The site on this bacterial acylphosphatase posed a mixed chemical problem. The edge of a strand offered backbone groups for hydrogen bonding, while a neighbouring helix and loop set aliphatic side chains among polar and charged ones. A 65-residue minibinder had to cover the nonpolar parts and compensate the polar ones for the water it displaced.

Target sequence: MERKRIHARVHGRVQRVAFREYTRREAMRLGLSGWVRNLPDGTVEVQCEGAADNVDLLLAWLSIGSPLSRVTHVEYNETLLQGKTDDPFVIWYAS

Starting binder sequence: SISTFEQLILIALIAIALQIKADQKLKVKIINKNTGESTTIKEYAEKKGLKTPEEMYDYAKKRLQ

In silico complex, binder last:
């Protein structure tokens, strides 16, 4: 099974709309490891890794966002992985 | 009663707004910084062999509820 990691930056009205909590819930549902945090510039930063198909689903979900959010665009990069152990997905409150 | 009728109208308006919002979310740009390529979520899903555009739309609708 192919595995990968993405690092994404989500732009739009994405803070103070529960975006991080909904991202954590979706990532956990997909069995992905990683983290999500708010950045001072108003964006949300996400790193996740796991099964490539499920990482792709999370990236697509980031473009949808939480119910009250308004995502304008998502920037990301990806790296193929080999043989990594998954940790829980967490909200990262410290920068 | 009147409160029930108003609730049904409000629910219908919210459902229509969520439908429009879900349609707009399918046009959000996804930018791959490795290559500089930019696609819509619809095009991204198609290129990756993920769910059909219709399935992605249904998924987004369910998530907005």
């Amino acid at each position: 099974m192919e595995r990968k990691r993405i690092h994404a930056r989500v732009h739009g009205r994405v803070q103070r709309v529960a975006f991080r909590e909904y991202t954590r819930r979706e990532a956990m549902r997909l069995g992905l490891s990683g983290w999500v945090r708010n950045l001072p510039d108003g964006t949300v930063e996400v790193q996740c890794e796991g099964a490539a198909d499920n990482v792709d689903l999370l990236l697509a979900w980031l473009s949808i966002g939480s119910p009250l959010s308004r995502v304008t665009h998502v920037e990301y990069n990806e790296t193929l992985l080999q043989g990594k152990t998954d940790d829980p997905f967490v909200i990262w409150y410290a920068s | 009663s009147i409160s029930t009728f108003e609730q049904l109208i409000l629910i219908a308006l919210i459902a229509i707004a969520l439908q429009i919002k879900a349609d707009q979310k399918l046009k959000v740009k996804i930018i791959n910084k490795n290559t500089g390529e930019s696609t819509t979520i619809k095009e991204y899903a198609e290129k990756k062999g993920l769910k059909t555009p219709e399935e992605m739309y249904d998924y987004a609708k369910k998530r907005l509820q």

All structures and effects described here were predicted rather than measured, and real binding may differ.

## Candidate 1: Tyr59Val

Tyr59Val, in the binder's fourth helix, left predicted binding about the same and was not kept. The tyrosine had no steady contact with the target, and the valine variant could not be placed with confidence, so little could be inferred.

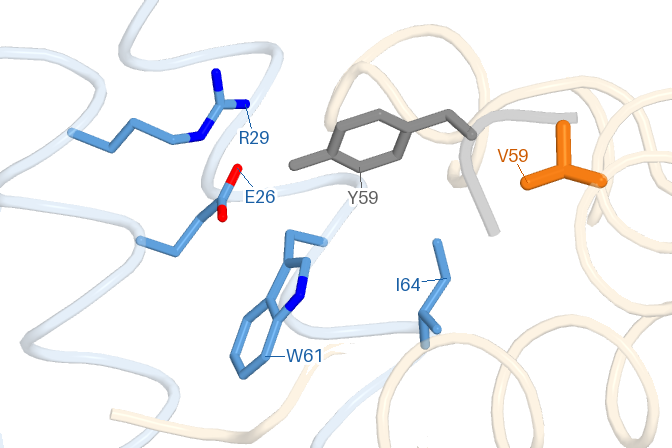
Tyr59Val, laid onto the earlier pose, with the old side chain gray, the new one orange and target Glu26, Arg29, Trp61 and Ile64 blue. Here and below, any dashes link polar atoms that lie close in one sampled model; some don't hold up in repeat predictions, and the text doesn't count them.

## Candidate 2: Ile41Val

Ile41Val, in the binder's second strand, was expected to enhance affinity greatly and entered the working design. Isoleucine had rested against Ala60, Ser63 and Ile64 of the target helix, whereas valine, one carbon smaller, met only the first two. Elsewhere, binder Leu50 and Lys51 reached target Asp53 and Leu57, respectively, and binder Lys25 hydrogen-bonded to the backbone of target Ser69. The smaller side chain may have let the surrounding surfaces settle together.

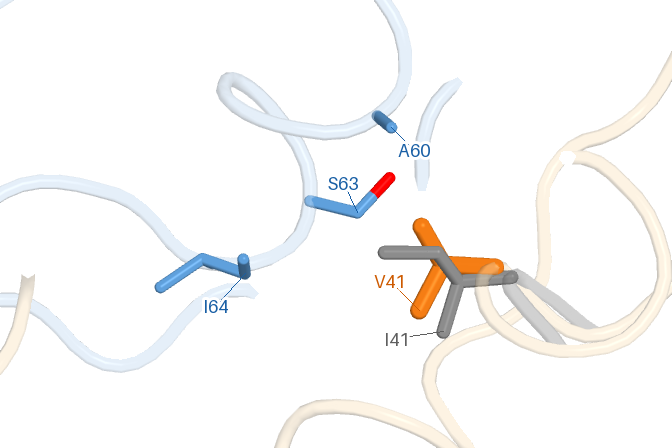
Ile41Val with target Ala60, Ser63 and Ile64.

## Candidate 3: Val41Ala/Tyr44Lys/Ala45Met

With Val41Ala/Tyr44Lys/Ala45Met, predicted binding was far weaker, and the working design stood. Binder Ala41 still touched target Ala60 but lost Ser63. In the binder's third helix, Lys44 replaced the tyrosine's hydrogen bond to target Asp56 with a salt bridge, and Met45 only grazed target Ala60 and Ile64. Lost packing may have outweighed the new charge pairing, though no single change could be blamed.

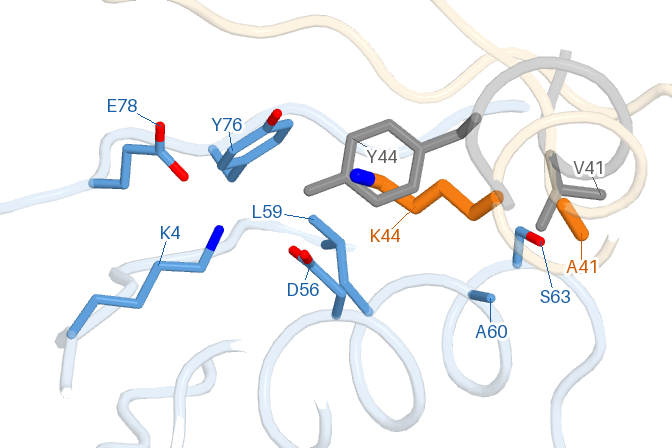
Tyr44Lys and Val41Ala with target residues including Asp56, Leu59, Ala60 and Ser63.

## Candidate 4: Gln7Lys/Leu8Val/Gln19Gly

Gln7Lys/Leu8Val/Gln19Gly was predicted to be advantageous, and all three changes were carried forward. None of the old residues had touched the target consistently. In a shifted pose, the binder's first helix engaged: Lys7 formed salt bridges with target Asp53 and Asp56, Val8 lay against target Leu59 and Ala60, and Thr4 hydrogen-bonded to target Lys4 and Glu78. Binder Gly19, in a loop, made no lasting contact, and Lys25 lost its hydrogen bonds to the target backbone. The helix's new contacts plausibly more than repaid that loss.

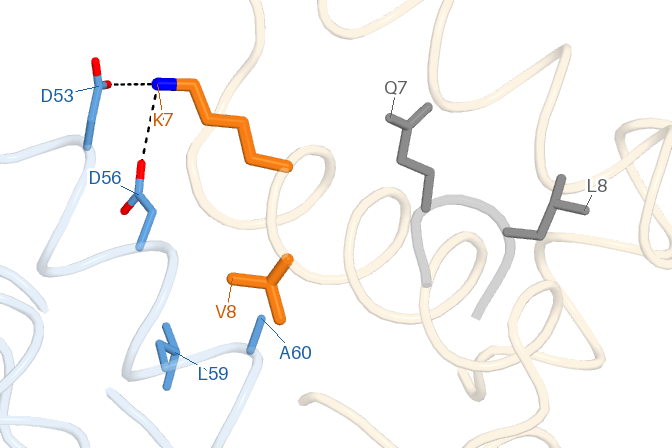
Leu8Val and Gln7Lys, with the old binder laid onto the new pose, beside target Asp53, Asp56, Leu59 and Ala60.

## Candidate 5: Lys7Gln

The reversal Lys7Gln was expected to reduce affinity, so lysine stayed. Neutral glutamine merely brushed target Asp53 and Asp56, and both salt bridges were gone. This isolated one of the previous three changes and suggested that a positive charge suited the acidic end of the target helix.

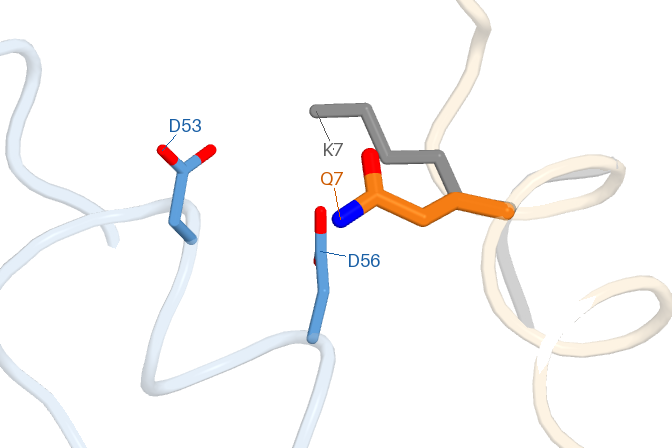
Lys7Gln with target Asp53 and Asp56.

## Candidate 6: Val28Ala

Predicted binding was weaker with Val28Ala, which was set aside. From the loop before the binder's first strand, valine had nestled against target Ser63 and Val71. Alanine made only faint contact with target Val71 and Thr72, probably because a lone methyl group could not fill the space.

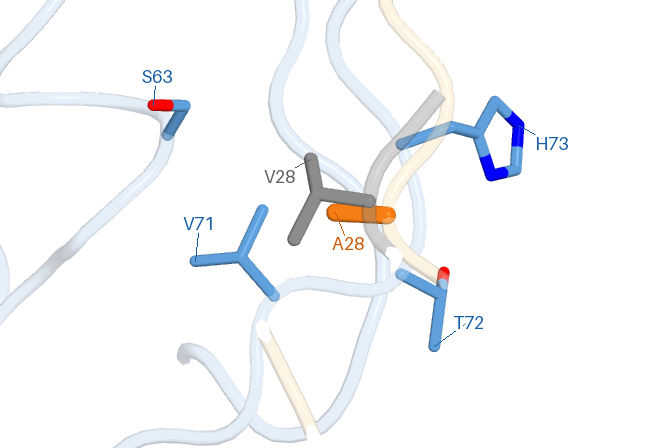
Val28Ala with target Ser63, Val71, Thr72 and His73.

## Candidate 7: Lys25Arg

Lys25Arg, in the binder's second helix, was predicted to be tolerated without benefit and was not adopted. Arginine preserved the contact with target Ile64 and added a hydrogen bond to target Ser63. That bond may have done little more than replace one to water.

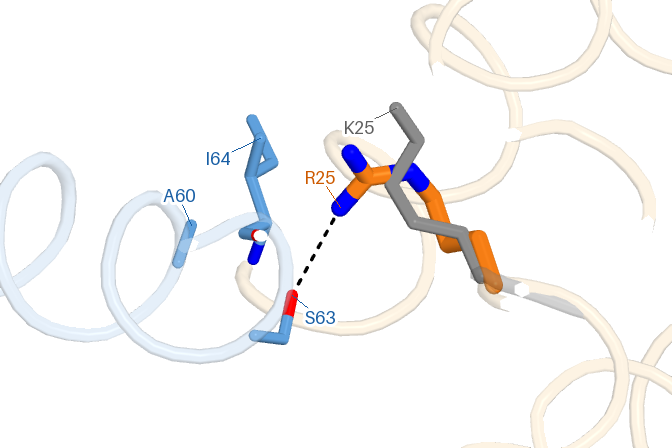
Lys25Arg with target Ala60, Ser63 and Ile64.

## Candidate 8: Thr4Asn

Thr4Asn was expected neither to help nor to hurt, and threonine remained. It had hydrogen-bonded to target Lys4 and Glu78 and leaned on Tyr76, whereas asparagine scarcely reached the charged pair. New packing along the same binder helix, including Phe5 against target Tyr76, may have compensated.

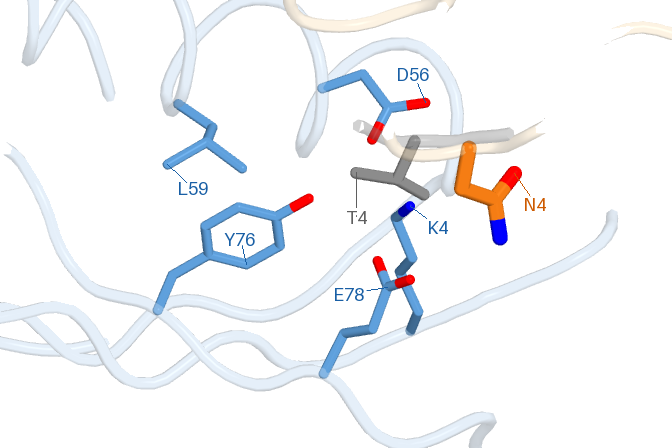
Thr4Asn with target Lys4, Asp56, Leu59, Tyr76 and Glu78.

## Candidate 9: Asn32Leu

Asn32Leu, in the binder's first strand, was predicted to be very damaging and was dropped. Both side chains lay against target Tyr76, but only asparagine hydrogen-bonded to it. Since the two are similar in size, the likely cost was leaving a polar group on the tyrosine covered but without a partner.

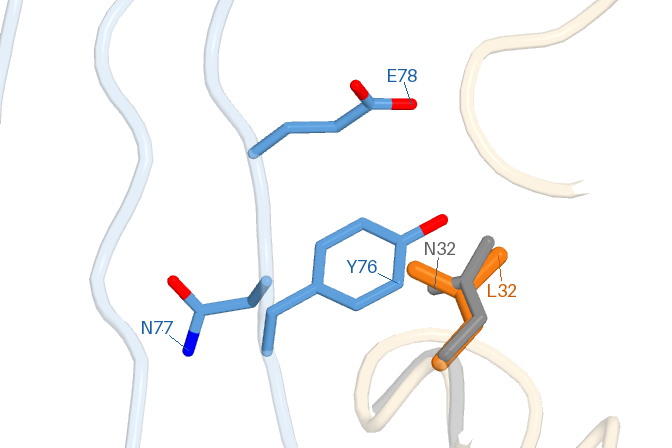
Asn32Leu with target Tyr76, Asn77 and Glu78.

## Candidate 10: Ile30Val

Ile30Val made little difference to predicted binding, so isoleucine was retained. Either residue in this binder strand position touched target Tyr76, suggesting that the contact did not need isoleucine's extra carbon.

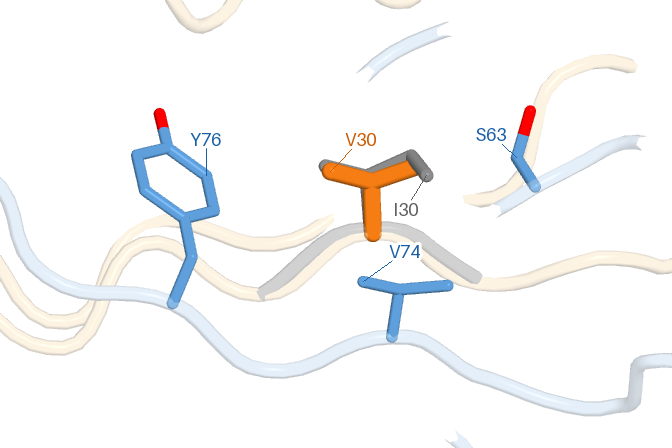
Ile30Val with target Ser63, Val74 and Tyr76.

## Candidate 11: Ile31Val

Expected affinity was about level after Ile31Val, and the change was not taken up. Valine gave up contact with target His73 but kept Glu75, along with the backbone hydrogen bonds to target Val74 and Tyr76. Both residues are beta-branched and favor strands, so the pairing probably mattered more than side-chain reach.

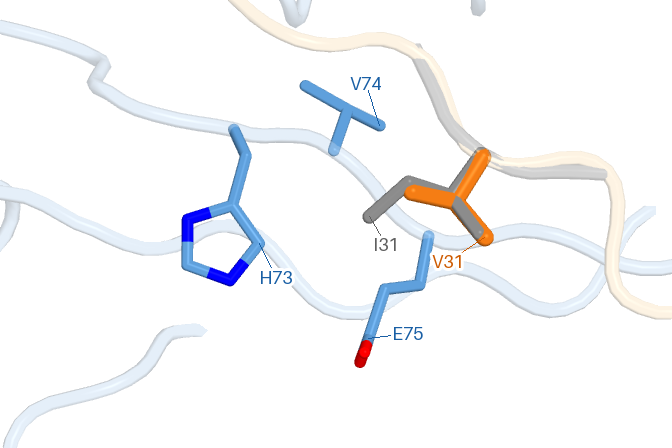
Ile31Val with target His73, Val74 and Glu75.

## Candidate 12: Lys25Leu

Lys25Leu made predicted binding far stronger and joined the working design. By this stage the lysine only lay against target Ile64, with no hydrogen bond or salt bridge to the target. Leucine covered both Ser63 and Ile64. Given arginine's neutral result, this end of the target helix appeared to reward nonpolar coverage more than an added hydrogen bond.

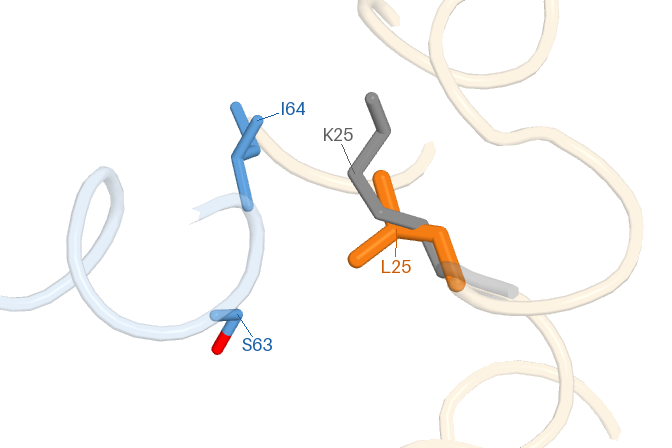
Lys25Leu with target Ser63 and Ile64.

## Candidate 13: Lys29Leu/Ile30Trp/Asn34Ile

Together, Lys29Leu/Ile30Trp/Asn34Ile were predicted to be neutral and were not carried forward. Binder Leu29 kept its backbone pairing and added contact with target His73. Binder Trp30 spread beyond target Tyr76 to Leu59, Ala60, Ser63 and Val74. However, binder Ile34 lacked the asparagine's hydrogen bond to the backbone of target Glu78, and binder Thr4 lost hold of target Asp56. Extra packing and lost polar contacts may have cancelled out.

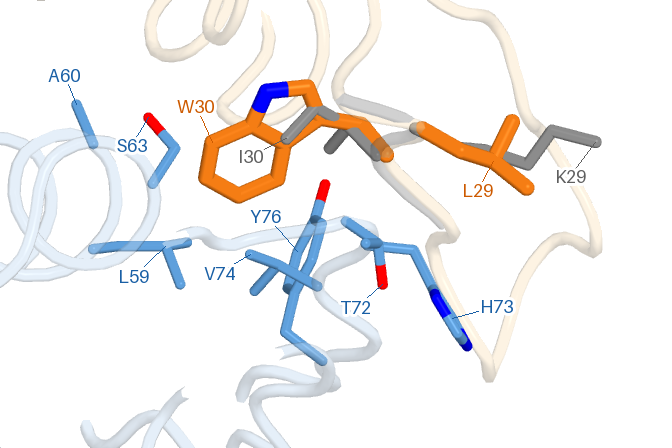
Ile30Trp and Lys29Leu with target residues including Leu59, Ser63, His73, Val74 and Tyr76.

## Candidate 14: Thr4Trp

Thr4Trp was expected to hurt badly and was discarded. Tryptophan rested on target Leu59 and Tyr76 but forfeited threonine's hydrogen bonds to target Lys4, Asp56 and Glu78. Binder Phe5 and Asn32 also lost their hydrogen bonds to target Tyr76. Because asparagine had earlier been tolerated at position 4 with little contact, disruption by the bulky ring seemed a likelier cause than the loss of threonine's bonds alone.

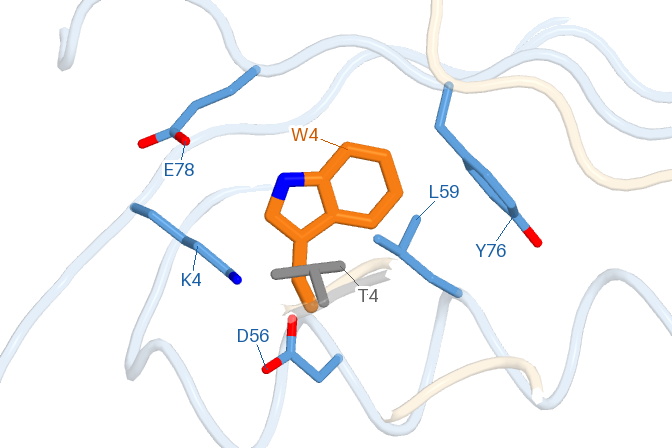
Thr4Trp with target Lys4, Asp56, Leu59, Tyr76 and Glu78.

## Candidate 15: Lys7Arg/Ile20Phe/Lys21Val

Lys7Arg/Ile20Phe/Lys21Val was expected to reduce affinity sharply, leaving the working design unchanged. The pose shifted, and binder Arg7, though still positive, lost the salt bridges to target Asp53 and Asp56. In the binder's loop, Lys21 had hydrogen-bonded to the backbone of target Ile64, Ser66 and Ser69, which valine's side chain could not do. Binder position 20 traded a glancing contact with target Ile64 for one with Arg70. Losing two polar anchors probably explained the result, but their shares could not be separated.

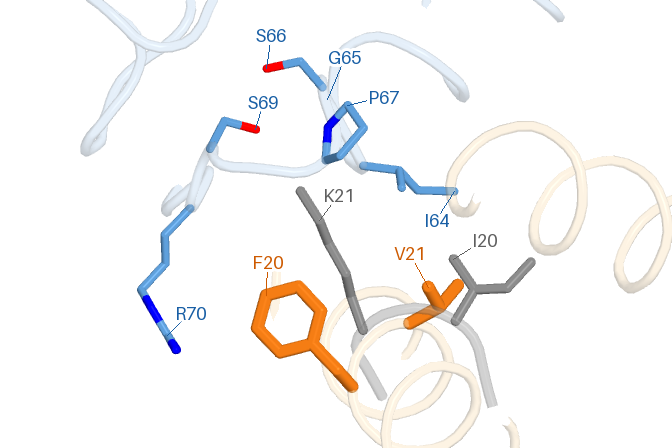
Lys21Val and Ile20Phe with target Ile64, Gly65, Ser66, Pro67, Ser69 and Arg70.

## Candidate 16: Lys27Met

Lys27Met, in the binder's second helix, left predicted binding essentially unchanged and was not kept. Both side chains only skimmed target Thr72, so the position was probably too peripheral for its charge to matter.

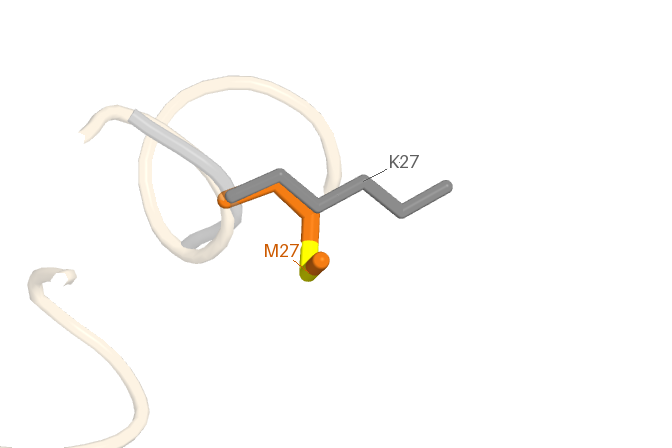
Lys27Met, with no target residue near enough to be drawn.

## The resulting design and the site's preferences

The best design overall was candidate 12, carrying Gln7Lys/Leu8Val/Gln19Gly/Lys25Leu/Ile41Val. Its predicted binding was far stronger than that of the start, and its interface was modelled with confidence.

Final binder sequence: SISTFEKVILIALIAIALGIKADQLLKVKIINKNTGESTTVKEYAEKKGLKTPEEMYDYAKKRLQ

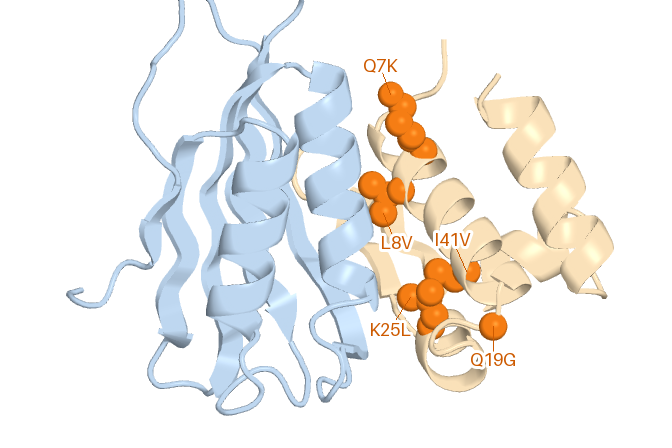
The whole final complex, with the target pale blue, the binder pale orange and side chains that differ from the start as orange spheres.

The predictions favored a binder whose residues 29, 31 and 33 paired backbone to backbone with target Thr72, Val74 and Tyr76, flanked by medium-sized aliphatic side chains. These were valine at binder position 41 against target Ala60 and Ser63, leucine at 25 against target Ser63 and Ile64, and valine at 28 against target Val71. Binder Val8 also covered the target helix, though it was never tested alone.

Among polar residues, the predictions favored lysine at binder position 7 facing target Asp53 and Asp56, asparagine at 32 bonding to target Tyr76, and a small polar side chain at 4. Lysine at 21, bonding to the target loop, had less direct support. They argued against tryptophan at 4, alanine at 28, a neutral glutamine at 7 and leucine in place of the amide at 32, and showed no net gain from making positions 29, 30 and 34 bulkier or more hydrophobic together.